# Shaping a minibinder against a PAS domain-containing protein

Our target is a PAS domain-containing protein from Alphaproteobacteria, and the sequence we use may be just one domain of it.

Here is the target: MTHQTVQGLLDYWNELRGSRPAPKRSEIEPRDLKRVLPHVFILERNDRWTYRFRLAGTGLCNVYGMEFRRHNMAALWQGESQQEILTLLNDVTGSGTIGLVEYTAETTDNRQLSLEMVLLPLAQDNGAITRVVGAIVALDEFPWVGEHMLVRQWVDRIQRLDPEELPAAPPVISAARKVVQAIPPRPAPNPSLGTRRQTHTAERPYLRLVRDASLQIDKAK

The site combines hydrophobic side chains with many positively charged ones, and we approach it with a helical minibinder of 63 residues.

Here is the starting design: MKSLRERALEILDDFEDDLEEFINWLIDEYADYNGGDDDEEADEISKLGTAEEIKEFVRKYFK

Backbone model:
Amino acid sequence: MTHQTVQGLLDYWNELRGSRPAPKRSEIEPRDLKRVLPHVFILERNDRWTYRFRLAGTGLCNVYGMEFRRHNMAALWQGESQQEILTLLNDVTGSGTIGLVEYTAETTDNRQLSLEMVLLPLAQDNGAITRVVGAIVALDEFPWVGEHMLVRQWVDRIQRLDPEELPAAPPVISAARKVVQAIPPRPAPNPSLGTRRQTHTAERPYLRLVRDASLQIDKAK
Amino acid sequence: MKSLRERALEILDDFEDDLEEFINWLIDEYADYNGGDDDEEADEISKLGTAEEIKEFVRKYFK
């Protein structure tokens, strides 16, 4: 039995793709996913060994006690589980496979948490499947979850699903939002904020609101 | 046809109870809009703490 959060993303993805192997990343509308967004992540495939987080919801960050942006999904897993996850991810992007993963994560003091993850292919506008959208949900409601960092994890079970064999999903996209989703190509990027600069390998917290209003607003930098 | 700025502000209205999630999507959208990740702007966006600060950022830096 699949957790309703995971099922919710799967149903949305399936409706959005229609009969294609995957929807385009540009077709995902966050308003349609609002209830599950804290559990959602997006990966970018850099190569067969490297799937880096572009986005991870605040619920994931809180459960794990870490920030995910730019981390490699493969690095969360060690030993045989790492290879199992990489093989699955390569099936997702290479063959359009849906991945369902049940797994266990552990704190430094060996508290264990059961989790469920779904991995779904996403296409770029040119049709290449180089992104993955997924969701993670904790299956246990222990009081310590979110108070201790999860530092290791291993696969308990992997299932691969063929999108063509999915049951019909309930509608999750409103007619008005489908019309909006279908209309605009995004304009080409305009770097009026300055050029793109990579400057360091340091992790960047992108998933937490600054509680204080003391922004470093360097306008026009 | 709505500009990217108008779309972003419209979506923000739907997310005023969930600003942290909007920030996550804004960072990803901004990176796509500019043709890739930019660590400095992502760091600036991640520090925004109120809807009004986010609206000001979007009005200045999206078209």

Every structure and binding effect I describe is a computed guess, presumably reasonable, and none is a measurement.

At the start, binder helix 1 lies against target P30, R31 and K34. From helix 2, binder W25 reaches target I28, L37 and L55, while nearby acidic side chains pair with target arginines. A script picks the mutations, and each design is built on the running best and compared with it.

## The face of helix 2

We begin with N24R. Binder N24 rests on target L55 and hydrogen-bonds to the backbone of target A56. Should we adopt this mutation, the target is predicted to be held more tightly, so we carry it forward. Arginine keeps the hydrogen bond, lies along target G57 and T58, and forms a salt bridge with target E67 as the binder shifts. Its length and charge probably let it use an acidic partner that asparagine misses.

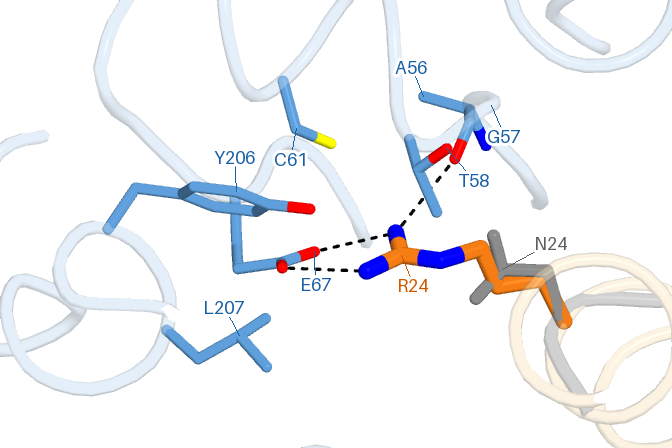
N24R, with the old side chain in gray overlaid on the new pose, the new one in orange, and target residues including A56, G57, T58 and E67 in blue. These views use one predicted model apiece and draw its polar contacts as dashes; the text goes by what most predictions agree on, which may be fewer bonds.

Next comes D28F/D43E. Binder D28 forms salt bridges with target R25 and R54 and touches target L55, while D43, in binder helix 3, has no steady partner. This variant's predicted affinity is higher than that of the running best, and both mutations stay. F28 settles against target R25, I42, R54 and L55, and in the shifted pose binder D32 pairs with target R25 and binder D37 with target R54. The ring plausibly covers hydrophobic surface while other acids serve the arginines, although neither mutation is tested alone.

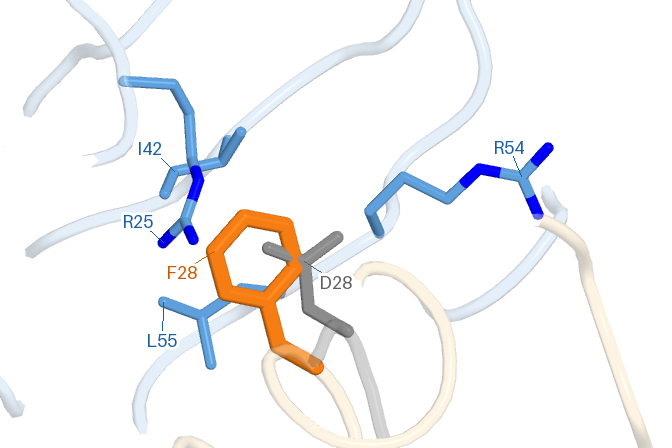
D28F with target R25, I42, R54 and L55.

## The loops and helix 1

Now consider R7E/D37W/G49E. Binder R7, in helix 1, pairs with target E29. In the binder's loops, D37 pairs with target R54, R69 and R70, and G49 makes a backbone hydrogen bond with target R197. The predicted outcome for engagement is a large loss, and no reliable arrangement of the complex emerges. Reversing a charge, removing an acid among arginines and replacing a flexible glycine could each contribute.

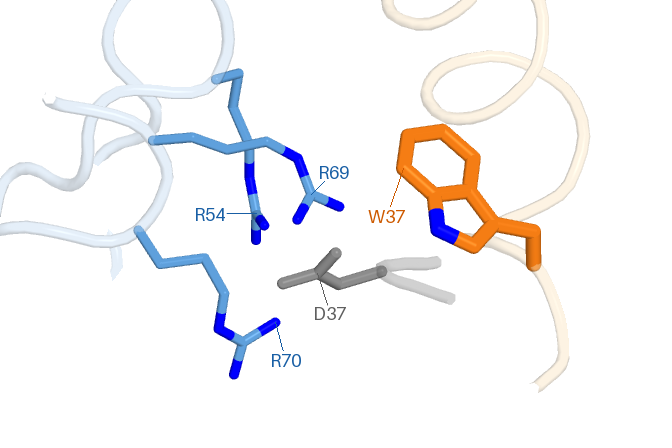
D37W, overlaid on the earlier pose, with target R54, R69 and R70.

L48M changes a binder loop residue that makes a backbone hydrogen bond with target R197. Should we adopt it, we expect the target to be held far more weakly. Methionine finds no lasting contact, the binder shifts, and its D37 loses the salt bridge to target R54. Leucine may help position this region, but the contacts do not explain so large an effect.

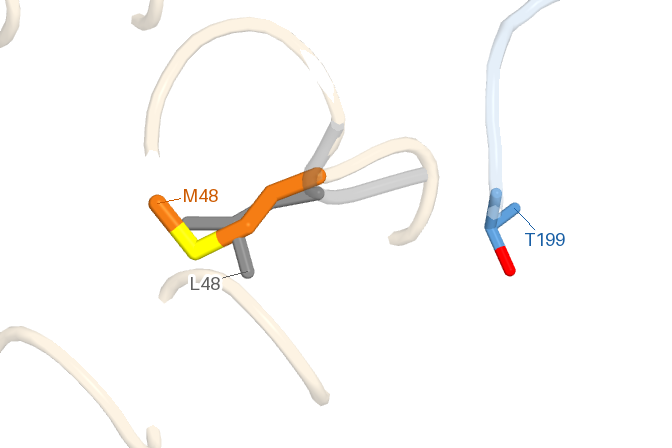
L48M near target T199, with the old binder overlaid on the new pose.

With D14Q we return to helix 1, where binder D14 leans on target R31 and has a backbone hydrogen bond with target K34. The variant's modelled affinity is lower than that of the running best. Glutamine preserves both contacts, though binder D37 again loses its bridge to target R54. A negative charge may simply suit this basic neighborhood better.

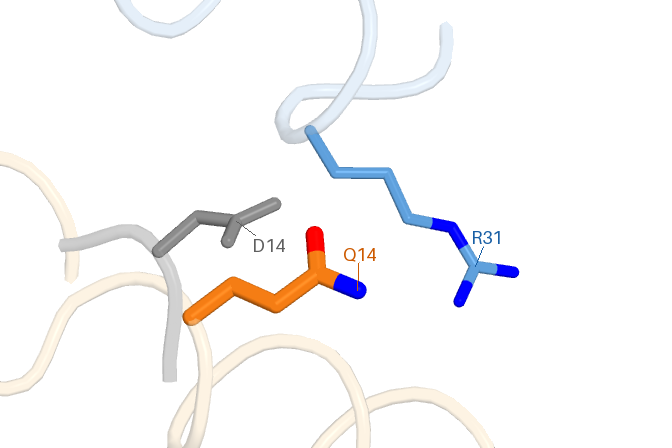
D14Q beside target R31.

## Helices 2 and 3

What about R24L? Binder R24 touches target A56, G57 and T58 and pairs with target E67. The computed outcome for engagement is a large loss. Leucine still lies against target G57 and T58 and adds target Y206 in a shifted pose, but the hydrogen bond and salt bridge are gone. With N24R, this suggests that the position needs polar interactions as well as packing.

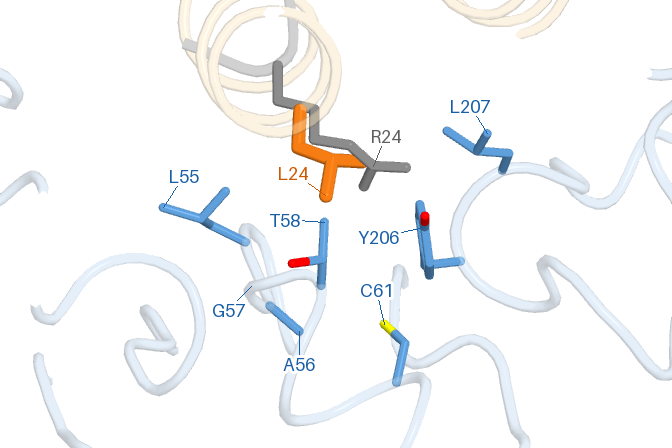
R24L with target residues including A56, G57, T58 and Y206.

A42W alters helix 3, where the binder's alanine only grazes target R69. Should we take this mutation, the predicted hold on the target becomes much weaker. Tryptophan does rest against that arginine, but the binder adopts a different pose. Perhaps the original arrangement has no room for so large a ring.

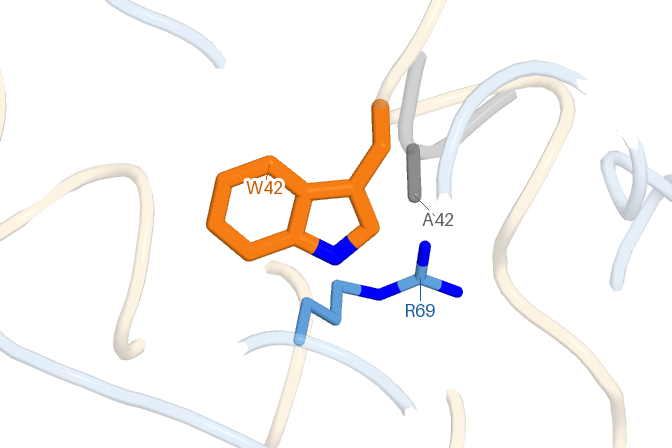
A42W beside target R69, with the old binder overlaid on the new pose.

## Acidic side chains along the interface

In D14L/E29D, binder D14 starts out against target R31 and K34, and binder E29, in helix 2, forms a salt bridge with target R25. Predicted affinity falls far below that of the running best, and the binder cannot be placed with confidence. Losing the charge at position 14 may hurt, as it seems to in D14Q, and the shorter aspartate may struggle to reach its partner.

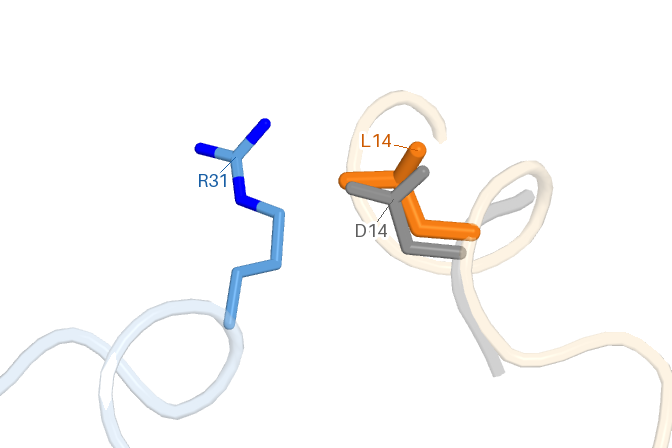
D14L, overlaid on the earlier pose, beside target R31.

Then we have E20Q/E29W/K47W. Binder E20, in helix 2, touches target T58 and pairs with target R197, and binder E29 pairs with target R25. Binder K47, in helix 3, brushes target R196 and R197. The outcome for modelled engagement is a large loss, with no dependable pose to inspect. Removing two acids that face arginines is a plausible cause, though the added bulk could matter too.

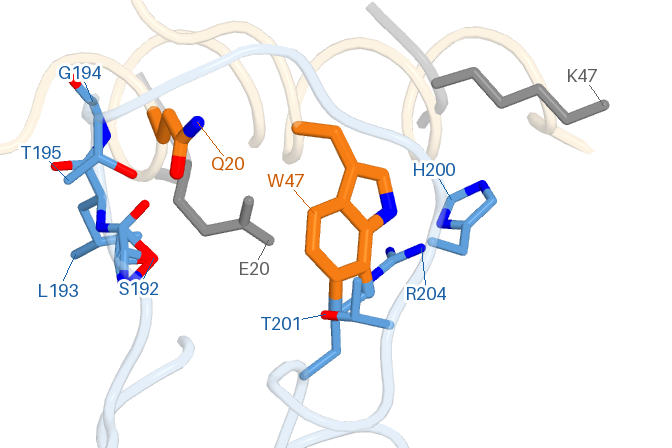
E20Q and K47W with target residues including T195, H200 and R204.

## Helix 1 and the patch around target P30

F15E replaces a ring in binder helix 1 that nestles among target P30, R31, K34 and L37. Should it be adopted, the target is expected to be held far more weakly. The prediction settles on no trustworthy pose. Despite the nearby positive charges, this spot probably calls for hydrophobic contact with proline, leucine and the carbon stems of the basic side chains.

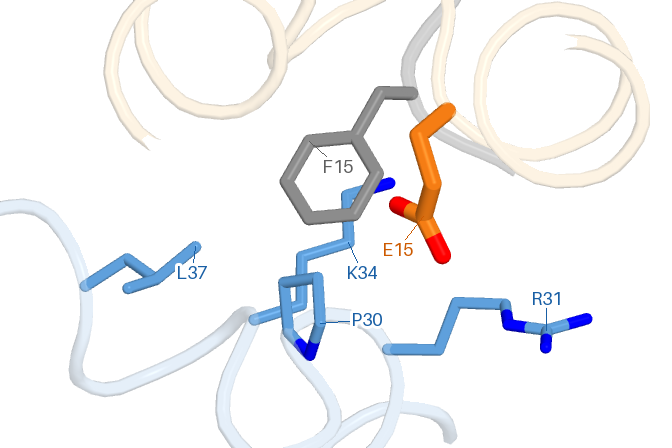
F15E, overlaid on the earlier pose, with target P30, R31, K34 and L37.

F15V/D18L/F28Y changes that same ring, along with binder loop residue D18, which skims target K34, and binder F28, which covers target R25, I42, R54 and L55. This variant's computed affinity is far lower than that of the running best. Y28 keeps the same partners and L18 rests on target K34, but V15 makes no steady contact. The binder shifts, bringing its F22 onto target P30 and R31. I suspect the valine, though this design cannot isolate it.

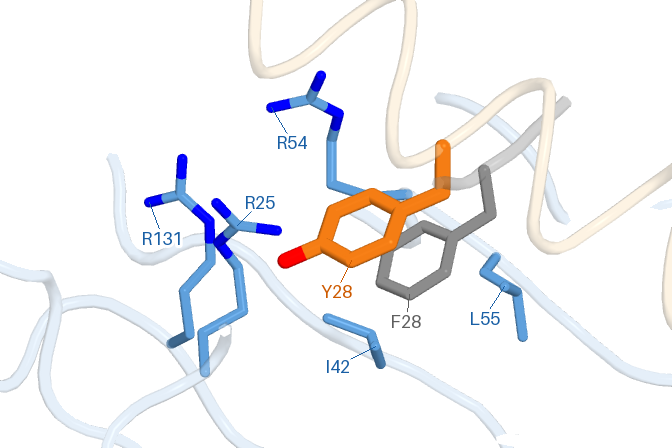
F28Y with target R25, I42, R54, L55 and R131, with the old binder overlaid on the new pose.

## The periphery and the central helices

N34T/D38S/Y61N changes binder residues in helix 2, a loop and helix 4, none in steady contact with the target. The predicted outcome for engagement is an improvement, and all three join the running best. S38 lightly touches target R69 and R70, binder D37 gains a backbone hydrogen bond with target R70, and binder E21 meets target L37. The loop may sit more favorably, but we cannot credit any single mutation.

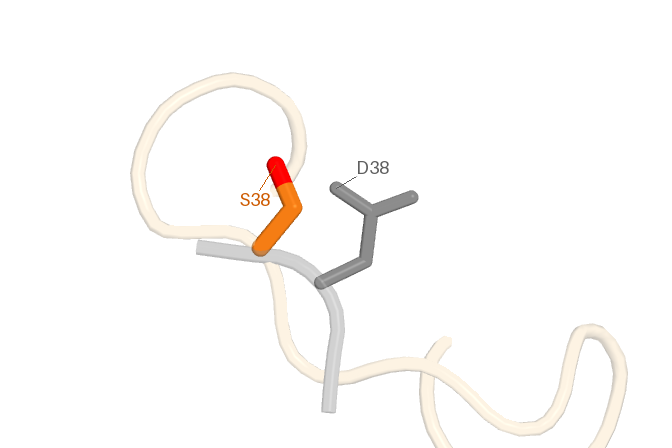
D38S, with no target residue near enough to be drawn.

Now F15V comes alone, replacing the binder ring that lies among target P30, R31, K34 and L37. Should we adopt it, the modelled grip on the target is much weaker. Valine again loses contact, binder F22 moves onto the patch, and binder D17 loses its salt bridge to target K34. Valine is apparently too short, which could by itself account for the result of F15V/D18L/F28Y.

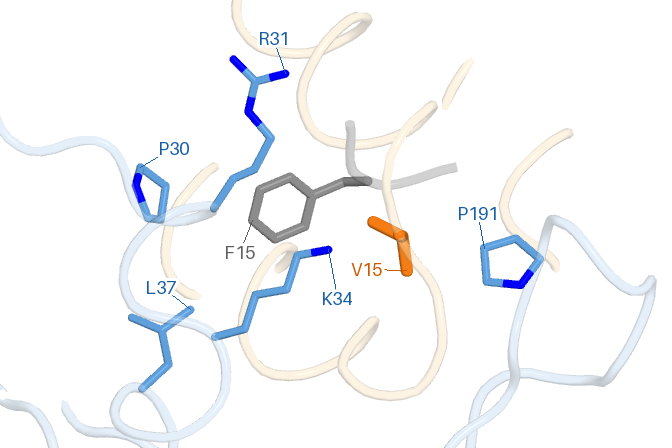
F15V with target P30, R31, K34, L37 and P191.

L48E revisits the binder's loop leucine, which has no steady target contact in the current running best. The variant's predicted affinity is far lower, and its placement is uncertain. Since methionine also fares badly here, leucine may support the binder's own shape, something the interface contacts cannot establish.

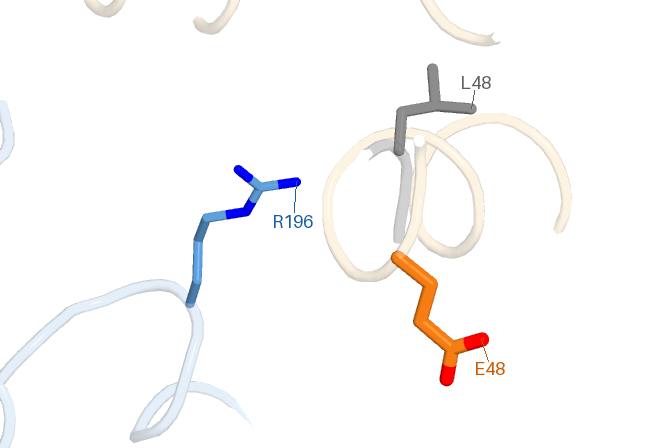
L48E, overlaid on the earlier pose, near target R196.

Take I11N/F28W/E29S. Binder I11, in helix 1, lies on target P30 and R31, binder F28 covers the patch around target I42 and L55, and binder E29 pairs with target R25. The computed outcome for engagement is a loss. N11 adds hydrogen bonds to target E29 and the backbone of target R31, W28 keeps the ring's partners, and S29 only grazes target R25. The new bonds may not repay the lost salt bridge, and the larger ring may crowd binder W25, which loses touch with target I42.

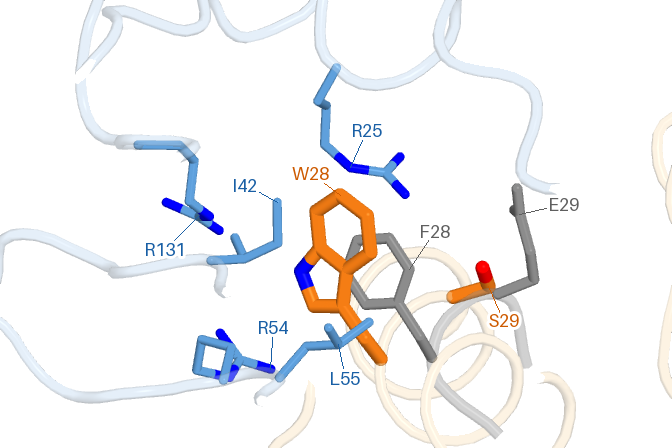
F28W and E29S with target R25, I42, R54, L55 and R131.

F15K puts a positive charge where the binder's ring meets target P30, R31, K34 and L37. Should it be adopted, the target is predicted to be held far more weakly. No convincing pose appears. Charge repulsion may contribute, but since glutamate and valine fare badly too, the likeliest common cause is the missing ring.

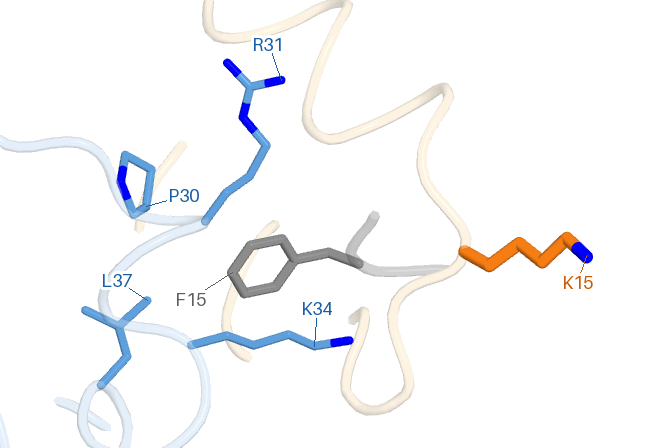
F15K, overlaid on the earlier pose, with target P30, R31, K34 and L37.

## Early helix 1 and the middle of helix 2

A8L enlarges a residue in binder helix 1 that has no steady target contact. This variant's predicted affinity is higher than that of the running best, so we keep it. Leucine makes no lasting contact either, but binder I11 now reaches target E29, and binder R7 no longer sits near the like charge of target R31. Binder D37 loses its bridge to target R54. The benefit is probably indirect, perhaps through the seating of helix 1.

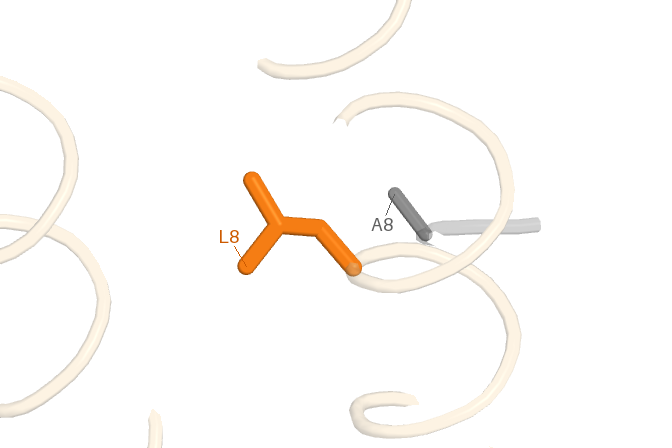
A8L, with no target residue near enough to be drawn.

R7V/F28L changes binder R7, which pairs with target E29, and binder F28, which lies against target R25, I42, R54 and L55. The predicted outcome for engagement is essentially no change, and the running best stands. V7 brushes target R31, while L28 retains target R25 and L55. In the shifted pose, binder D37 regains target R54 and binder A42 meets target R69, which may offset what is lost.

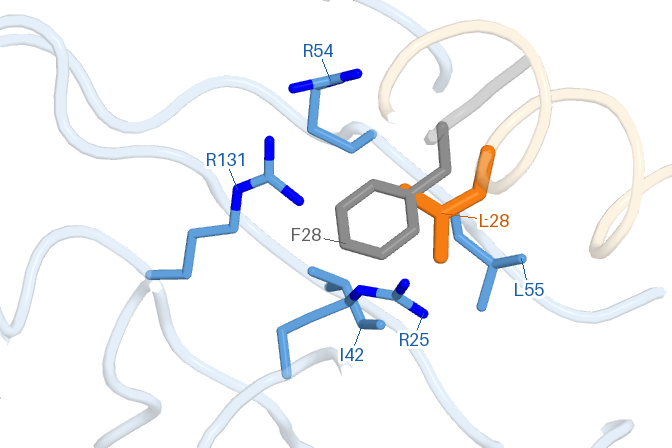
F28L with target R25, I42, R54, L55 and R131.

## The whole interface

The overall best carries A8L/N24R/D28F/N34T/D38S/D43E/Y61N. It is predicted to bind far better than the starting design, and its interface is modelled with confidence.

Here is its sequence: MKSLRERLLEILDDFEDDLEEFIRWLIFEYADYTGGDSDEEAEEISKLGTAEEIKEFVRKNFK

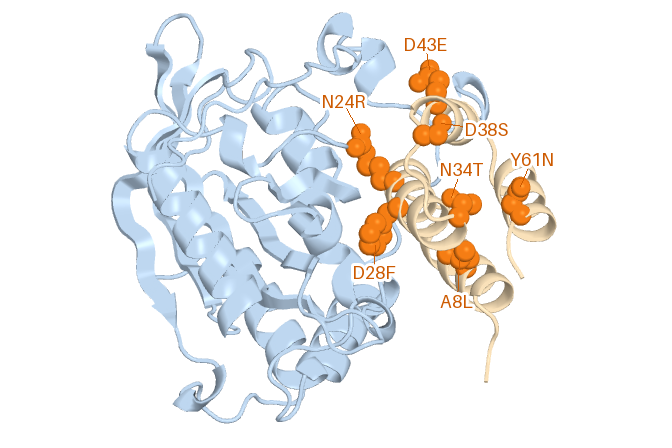
The final complex, with the target in pale blue, the binder in pale orange, and side chains that differ from the start as orange spheres.

So what does this target want? The predictions favor a hydrophobic center. Binder F15 covers target P30 and L37, with binder W25, which is never varied, alongside. At binder position 28 they favor a hydrophobic side chain facing target L55: phenylalanine in the best design, with leucine tolerated in one combination. At binder position 24 they favor arginine, which reaches both the backbone of target A56 and the charge of target E67.

Around that center, they favor acids facing the target's basic residues. The clearest case is binder D14, while the evidence for binder E20, E29 and D37 comes from combined mutations. They also favor leucine at binder positions 8 and 48, despite little direct contact. The changes they disfavor are a small or charged residue at binder position 15, leucine at 24, tryptophan at 42, and stripping negative charge from the side chains that meet the target's basic rim.